A binder for the DUF2853 family protein from Pseudomonadota faces a mixed chemical problem. The site is largely helical and rich in lysine and arginine, with nonpolar and small polar residues lying among them. Charged groups are costly to strip of water, whereas hydrocarbon surfaces favor burial, and a single 91-residue minibinder has to accommodate both.

Target sequence: MTDYLADVKRYDPDADPAVVDKIIKHLGIALRSSRDAALVSCSDPSELDRVREKWAMKKLGADADTSNAIIKEVCEQMKGDRQKERVTFYYLVAKKMGKLGDL

Starting binder: HQQQQLEQQLDQALEQNGLTYMDLADLMQDPEAMRELIKERAKKDPSSAKYLEKEINPEDEELQDMIYEALLTDPDFKKRMIEKAKKLKAQ

Computed backbone of the complex, before any changes:
Amino acid sequence: MTDYLADVKRYDPDADPAVVDKIIKHLGIALRSSRDAALVSCSDPSELDRVREKWAMKKLGADADTSNAIIKEVCEQMKGDRQKERVTFYYLVAKKMGKLGDL
Amino acid sequence: HQQQQLEQQLDQALEQNGLTYMDLADLMQDPEAMRELIKERAKKDPSSAKYLEKEINPEDEELQDMIYEALLTDPDFKKRMIEKAKKLKAQ
């Protein structure tokens, strides 16, 4: 069982469980069915495009240039994780955008 | 278990269609597509019609449970949802 909150807290010890729960619910059926869908690869352009278009832009309201920059920063921040948890990646994008309160 | 066999069948159907589970999760964020899918589902499972009474909430765990169960057990629903996800991905 993946402890998504514990993984987020490795990067933000003050993470609000309710915010993390909102991200888990946003990802929905992807987290129930496949471990591969629970991860993000920074070497996969289609995965980064999904985060940019569906999460940063559509859900969180950023423009494309801001979204690209933040995603690059999160990839660098998480470079120590060979397998990057999608919940944590999405959390850190929202945090760098100042949008955790909007979830 | 029997659910593991159904999950393997869903895995195979997605792979054969060039899709991932994230493509299905992306589709759930499209309220018009989801209303169409639920409307068709409700013809054979009337309890699903309750989700049409208000705006689709893709974060509703009960809705997520119903969608996942339908993907595993309803071949027509699976086919329709895959078709819509392929169309969305191609945009």
């Amino acid at each position: 069982m993946t402890d998504y909150l514990a993984d987020v807290k490795r990067y933000d010890p003050d993470a609000d469980p309710a915010v993390v729960d909102k991200i888990i619910k946003h990802l929905g059926i992807a987290l129930r069915s496949s471990r591969d869908a629970a991860l993000v690869s920074c070497s996969d352009p289609s995965e980064l495009d999904r985060v940019r278009e569906k999460w940063a832009m559509k859900k969180l309201g950023a423009d494309a240039d801001t979204s690209n920059a933040i995603i690059k920063e999160v990839c660098e921040q998480m470079k120590g994780d060979r397998q990057k948890e999608r919940v944590t990646f999405y959390y850190l994008v929202a945090k760098k955008m100042g949008k955790l309160g909007d979830l | 278990h029997q659910q593991q066999q159904l999950e393997q069948q869903l895995d195979q159907a997605l792979e054969q269609n060039g899709l991932t589970y994230m493509d299905l999760a992306d589709l759930m964020q499209d309220p018009e597509a989801m209303r169409e899918l639920i409307k068709e589902r409700a013809k054979k499972d009337p309890s699903s019609a309750k989700y049409l009474e208000k705006e689709i909430n893709p974060e509703d765990e009960e809705l997520q449970d119903m969608i996942y169960e339908a993907l595993l057990t309803d071949p027509d629903f699976k086919k329709r949802m895959i078709e819509k996800a392929k169309k969305l991905k191609a945009q």

All structures and binding outcomes here are computed, with no affinity measurements behind them. Each variant is compared with the parent sequence, the best design so far, and replaces it only if predicted to be better. Edited residues belong to the binder, and the partners they contact belong to the target.

## Variant 1: M28Q, R35K, D65N

In the parent, M28 rests against target I29, R35 has no lasting contact, and D65 forms a salt bridge with target R32. The edits are predicted to impair binding. Q28 only grazes the target, N65 hydrogen-bonds to R32, and binder M22 loses target L27 and A30. Reduced nonpolar packing is a plausible cause.

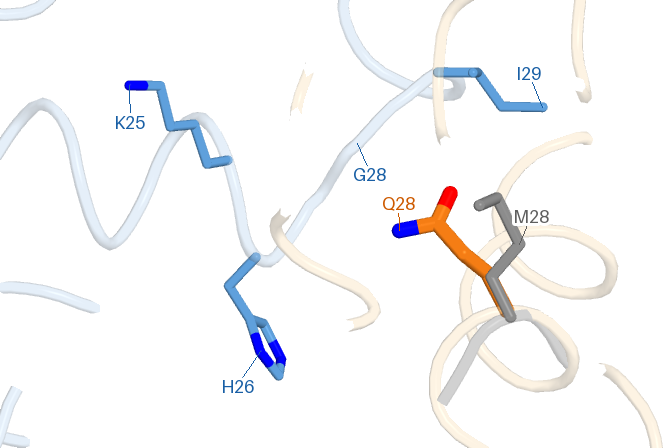
M28Q beside target K25, H26, G28 and I29, with the old side chain gray, the new one orange and target residues blue. Only one of the repeated predictions is pictured each time, with dashes for its possible hydrogen bonds; the text follows the consensus of the predictions, so the two can differ.

## Variant 2: D26N, Q29S, E61K

D26 pairs with target R50 and touches K54, Q29 hydrogen-bonds to the target H26 backbone, and E61 meets target K25 and R32. The modelled interface deteriorates sharply, leaving no reliable pose. Removing two acids and adding a lysine probably suits this basic surface poorly.

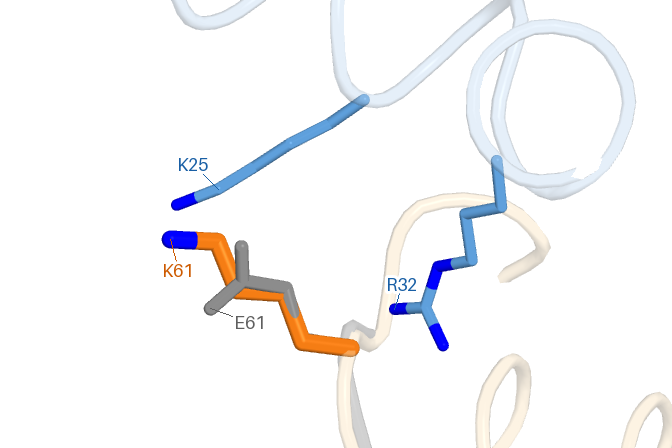
E61K near target K25 and R32, overlaid on the parent's pose.

## Variant 3: M22W, Q29A, Q64W

M22 nestles among target L27, A30, R50 and R86. Q29 bonds to the backbone of target H26, and Q64 to that of K25, while also contacting G28 and R32. The combination is predicted to be very harmful. No trustworthy placement emerges, perhaps because rigid indoles cannot fit where flexible chains do.

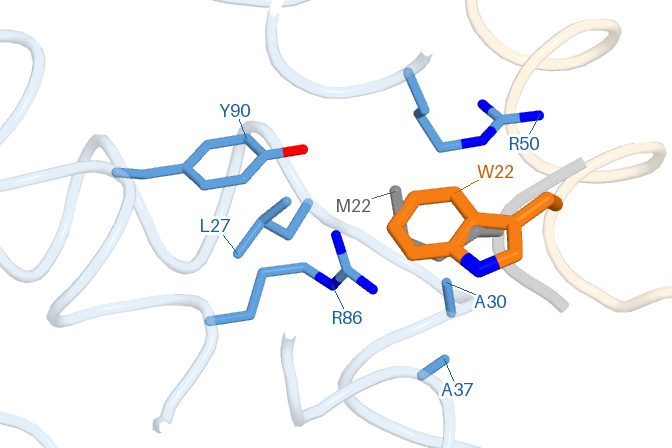
M22W among target L27, A30, A37, R50, R86 and Y90.

## Variant 4: D26E, D65A, Y68I

D26 and D65 form salt bridges with target R50 and R32 respectively, and Y68 lies on target S33. These edits are predicted to improve binding, and the variant becomes the parent sequence. E26 keeps the R50 bridge and packs along R50 and K54, while I68 covers target I29 and R32. A65 merely brushes R32, and binder Q29 loses its backbone hydrogen bond. Added packing may outweigh the lost polar contacts, though no edit can be credited alone.

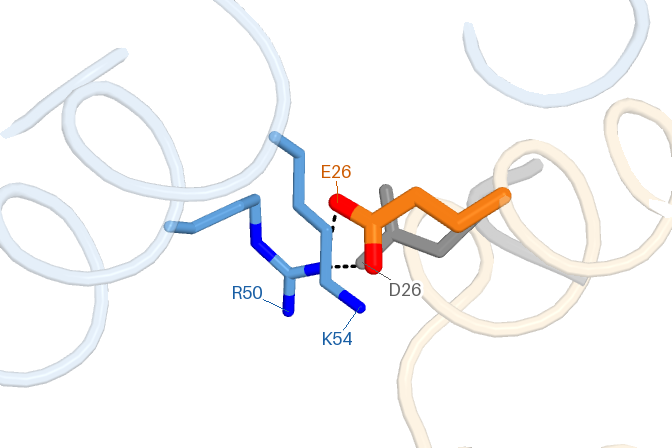
D26E beside target R50 and K54.

## Variant 5: D23Q, M28Q, E61I

D23 pairs with target R50, M28 contacts I29, and E61 lies against K25, near the like-charged target D21. Predicted binding is severely impaired, and the binder's position becomes uncertain. Any relief of repulsion at position 61 seems insufficient to offset losing two acids and a nonpolar contact.

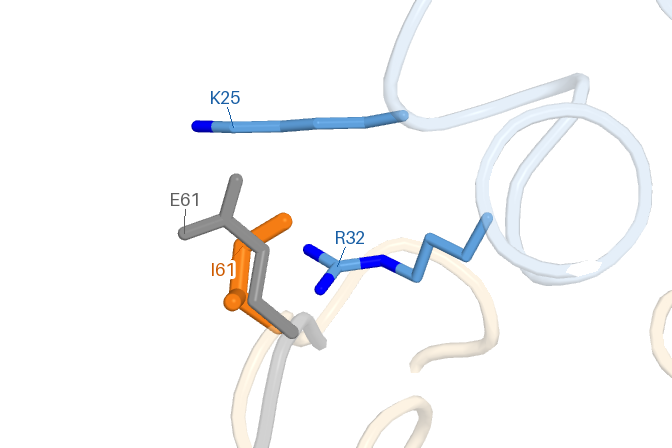
E61I near target K25 and R32.

## Variant 6: M22F, D23T, Q29N

M22 occupies the patch around target L27 and A30, D23 pairs with R50, and Q29 leans on H26. The modelled interface deteriorates greatly, with no dependable arrangement. An aromatic ring may again fit poorly at position 22, but the loss of the neighboring acid could matter as much.

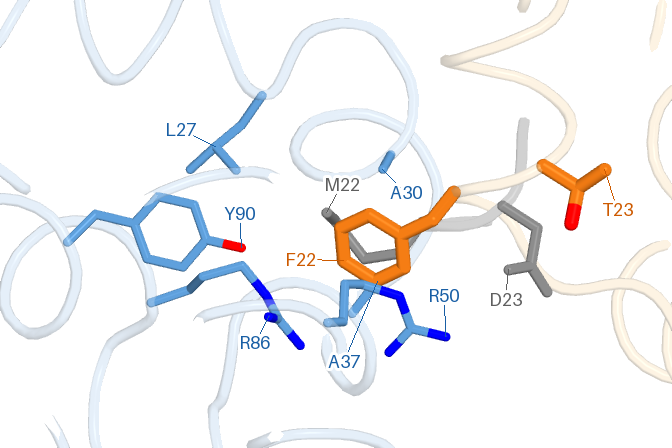
M22F and D23T among target L27, A30, A37, R50, R86 and Y90.

## Variant 7: E26D, P58W, E59Y

E26 engages target R50 and K54, P58 skims K25, and E59 pairs with target K22 while resting on K25. A large impairment of binding is predicted. D26 retains the R50 bridge, W58 finds no stable partner, and Y59 contacts target K25, H26 and K59. These contacts apparently fail to compensate for the lost K22 bridge and binder Q64's lost packing on I29.

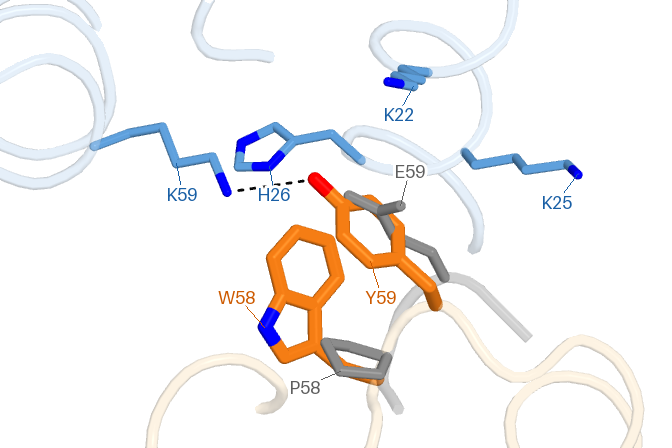
E59Y and P58W near target K22, K25, H26 and K59.

## Variant 8: E61Q, A65F, I67V

E61 lies on target K25, while A65 and I67 lightly touch R32 and I29 respectively. The edits are predicted to be strongly harmful. Q61 leaves K25 and only grazes R32, and F65 and V67 remain marginal. Lost charge at position 61 may contribute, but the contacts hardly explain so large an effect.

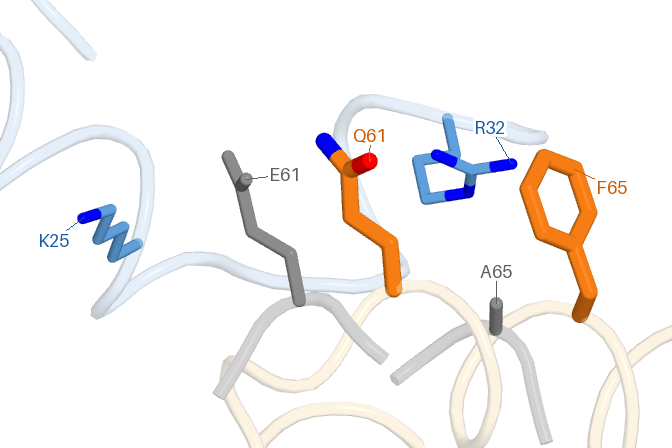
E61Q and A65F beside target K25 and R32.

## Variant 9: A25M, Q64M, M81S

A25 sits just within reach of target L27, I29 and A30, and M81 brushes I29. Q64 bonds to the target K25 backbone and packs against G28, I29 and R32. The modelled interface deteriorates badly, and no credible pose remains. Methionine cannot reproduce glutamine's hydrogen bond and may crowd position 25.

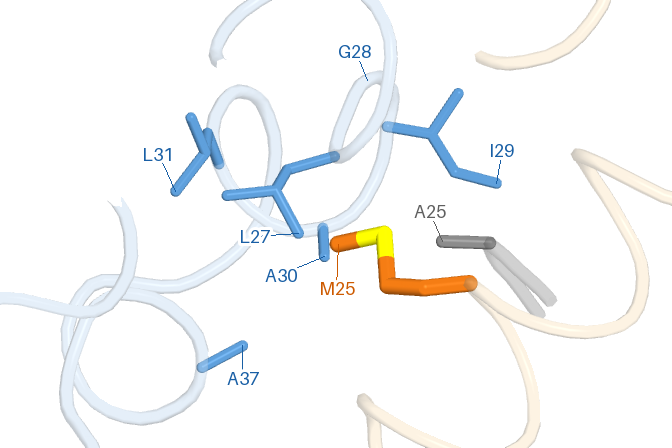
A25M beside target L27, G28, I29, A30, L31 and A37, superimposed on the parent's pose.

## Variant 10: Y21L, E26K, P58F

Y21 covers target A30, S33 and S34, E26 pairs with R50, and P58 skims K25. This set is predicted to impair binding heavily. The binder cannot be placed reliably, plausibly because K26 brings positive charge toward target R50 and K54.

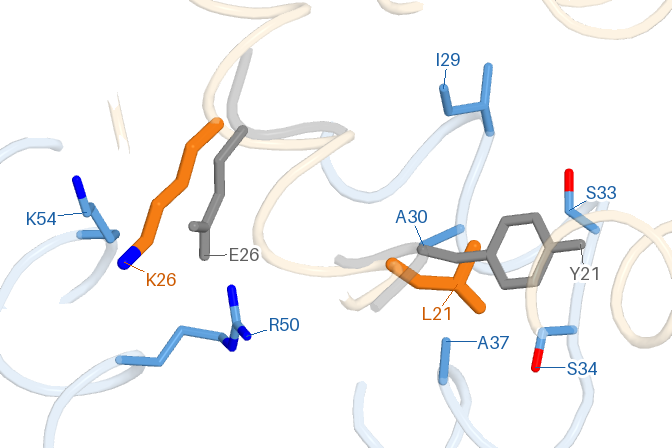
Y21L and E26K, overlaid on the parent's pose, with target I29, A30, S33, S34, A37, R50 and K54.

## Variant 11: T20V, L24Q, E61D

T20 hydrogen-bonds to target R50, L24 grazes I29, and E61 rests on K25. The predicted harm is large, and the docking is unresolved. Net charge is unchanged, so the cause may be the missing threonine hydroxyl, the shorter acid, or a polar residue disturbing the binder's own packing.

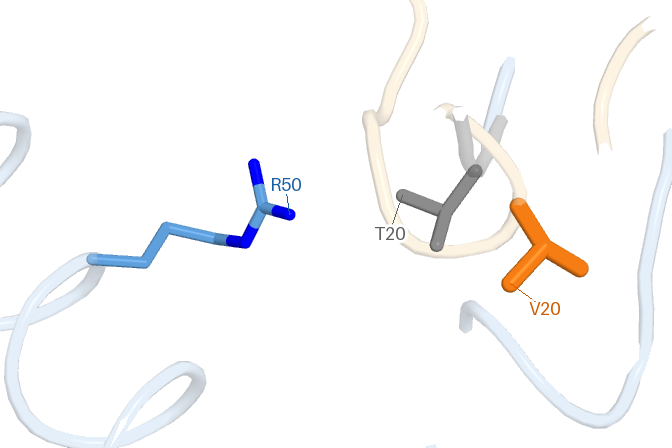
T20V beside target R50, superimposed on the parent's pose.

## Variant 12: Y21R, E61F, I67A

Y21 lies over target A30, S33 and S34, E61 contacts K25, and I67 brushes I29. The modelled interface deteriorates markedly. R21 reaches I29 but approaches target R32, probably at an electrostatic cost. F61 and A67 hold no contacts, and binder E59 and Q64 also lose packing.

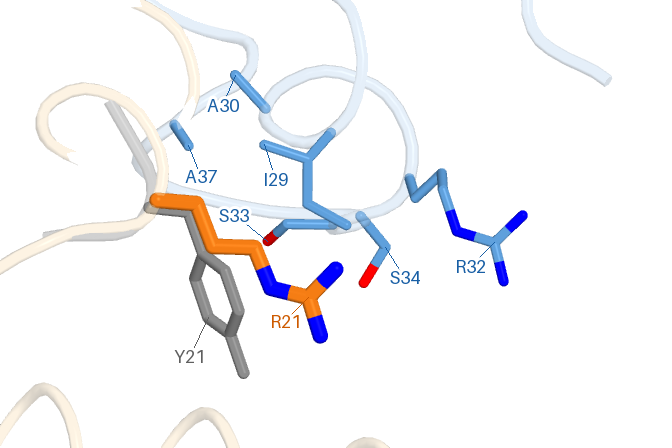
Y21R near target I29, A30, R32, S33, S34 and A37.

## Variant 13: L24Y, E61I, A65K

L24 and A65 make slight contact with target I29 and R32 respectively, and E61 lies against K25. Together the edits are predicted to be highly harmful, yielding no convincing pose. Removing an acid while placing lysine near R32 probably makes the surfaces less complementary.

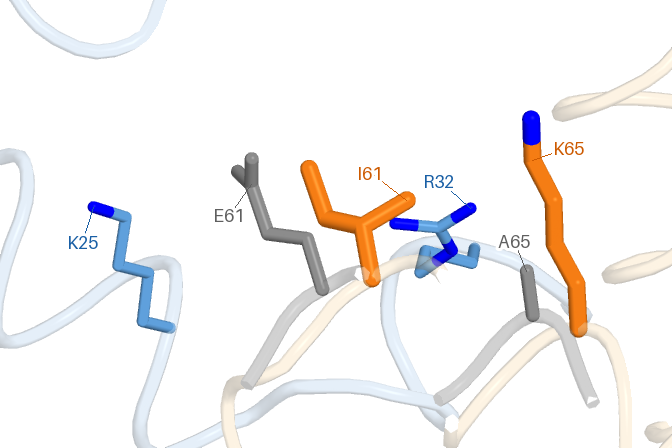
E61I and A65K near target K25 and R32, overlaid on the parent's pose.

## Variant 14: Y21M, Q29Y, A65V

Y21 contacts target A30, S33 and S34, Q29 leans on H26, and A65 skims R32. The modelled interface improves, and these edits pass into the parent sequence. M21 packs on target I29 and S34, Y29 hydrogen-bonds to H26 and its backbone, and V65 stays peripheral. Elsewhere, binder E7 meets target S33, binder A25 settles on A30, and E26 trades packing on K54 for a salt bridge. The gain may reflect this collective adjustment.

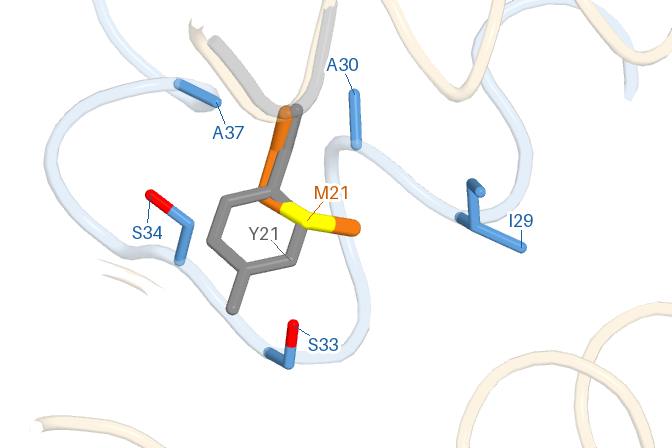
Y21M beside target I29, A30, S33, S34 and A37.

## Variant 15: Y29S, Q64L, I67K

Y29 bonds to target H26, Q64 bonds to R32 and the K25 backbone, and I67 now packs against I29. Binding is predicted to be greatly impaired, with no secure placement. Serine is probably too short for H26, leucine has no side-chain hydrogen bonds, and lysine puts charge beside a nonpolar residue.

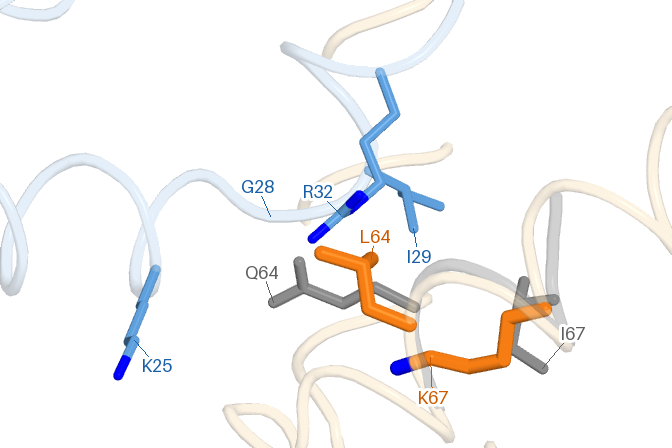
Q64L and I67K near target K25, G28, I29 and R32, superimposed on the parent's pose.

## Variant 16: L24G, Q64S, L71F

L24 and L71 graze target I29, while Q64 spans K25, G28, I29 and R32. The modelled interface deteriorates substantially. G24 stays marginal, and S64 and F71 hold no contact. Binder E7 gains a bridge to R32, but binder A25 leaves A30. A short polar residue seems unable to stand in for glutamine, and glycine may also loosen the helix.

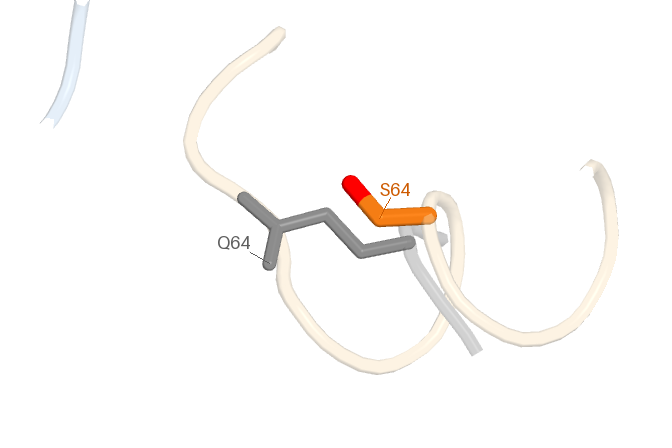
Q64S with the old binder overlaid on the new pose, where no target residue is near enough to draw.

## Variant 17: T20Y, M22D, Q64L

T20 now only brushes target R50, M22 contacts L27, A30, R50 and R86, and Q64 bonds to K25 and R32. These edits are predicted to do considerable harm. Y20 and D22 lie against R50 and K54, and D22 forms a bridge to R50 as binder D23 loses its own. L64 still packs on I29 and R32, without hydrogen bonds. The extra acid appears merely to exchange bridges while sacrificing nonpolar contact.

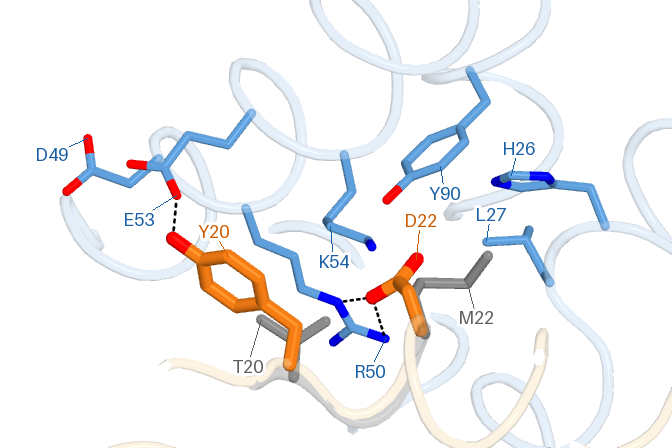
M22D and T20Y near target H26, L27, D49, R50, E53, K54 and Y90, with the old binder overlaid on the new pose.

## Variant 18: P58E, Q64Y, V65S

P58 and V65 lightly touch target K25 and R32 respectively, and Q64 hydrogen-bonds to both. The variant is predicted to impair binding severely. E58 bonds to target H26 and pairs with target K59, and binder E7 and E61 gain salt bridges. However, Y64 and S65 disengage, and binder M21, A25 and Y29 each lose a contact. New ion pairs seem a poor substitute for close fit.

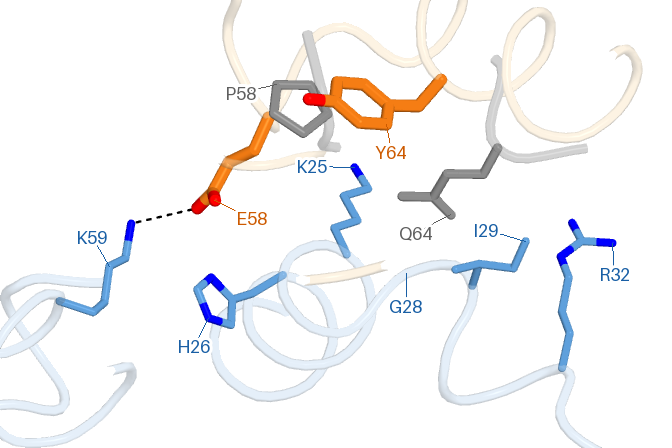
Q64Y and P58E near target K25, H26, G28, I29, R32 and K59.

## What the target wants

The best design is variant 14, which differs from the start by Y21M, D26E, Q29Y, D65V and Y68I. Its interface is modelled with confidence, and its predicted binding is far better than that of the starting binder.

Final binder: HQQQQLEQQLDQALEQNGLTMMDLAELMYDPEAMRELIKERAKKDPSSAKYLEKEINPEDEELQVMIIEALLTDPDFKKRMIEKAKKLKAQ

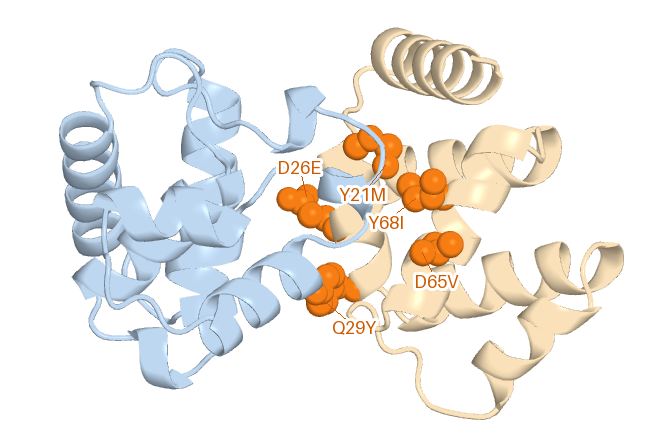
The final complex, with the target pale blue, the binder pale orange and side chains that differ from the start as orange spheres.

Because the edits come in groups, preferences at single positions remain inferences. The predictions favor a nonpolar center, with binder M21, M28, I67 and I68 around target I29, a small A25 against target A30, and a flexible M22 beside target L27. They also favor glutamine at binder position 64, combining packing with hydrogen bonds to target R32 and the K25 backbone; every variant replacing it fares much worse. Tyrosine at binder position 29 suits target H26.

Around this center, the predictions favor well-placed acids: binder D23 and E26 toward target R50, with E26 also reaching K54, E59 toward target K22, and E61 along target K25. Position 65 accepts alanine or valine, so its original salt bridge appears dispensable. The changes to avoid, on these predictions, are positive charges facing target R32 or R50, aromatic rings at binder positions 22 and 64, and extra salt bridges gained at the expense of central packing.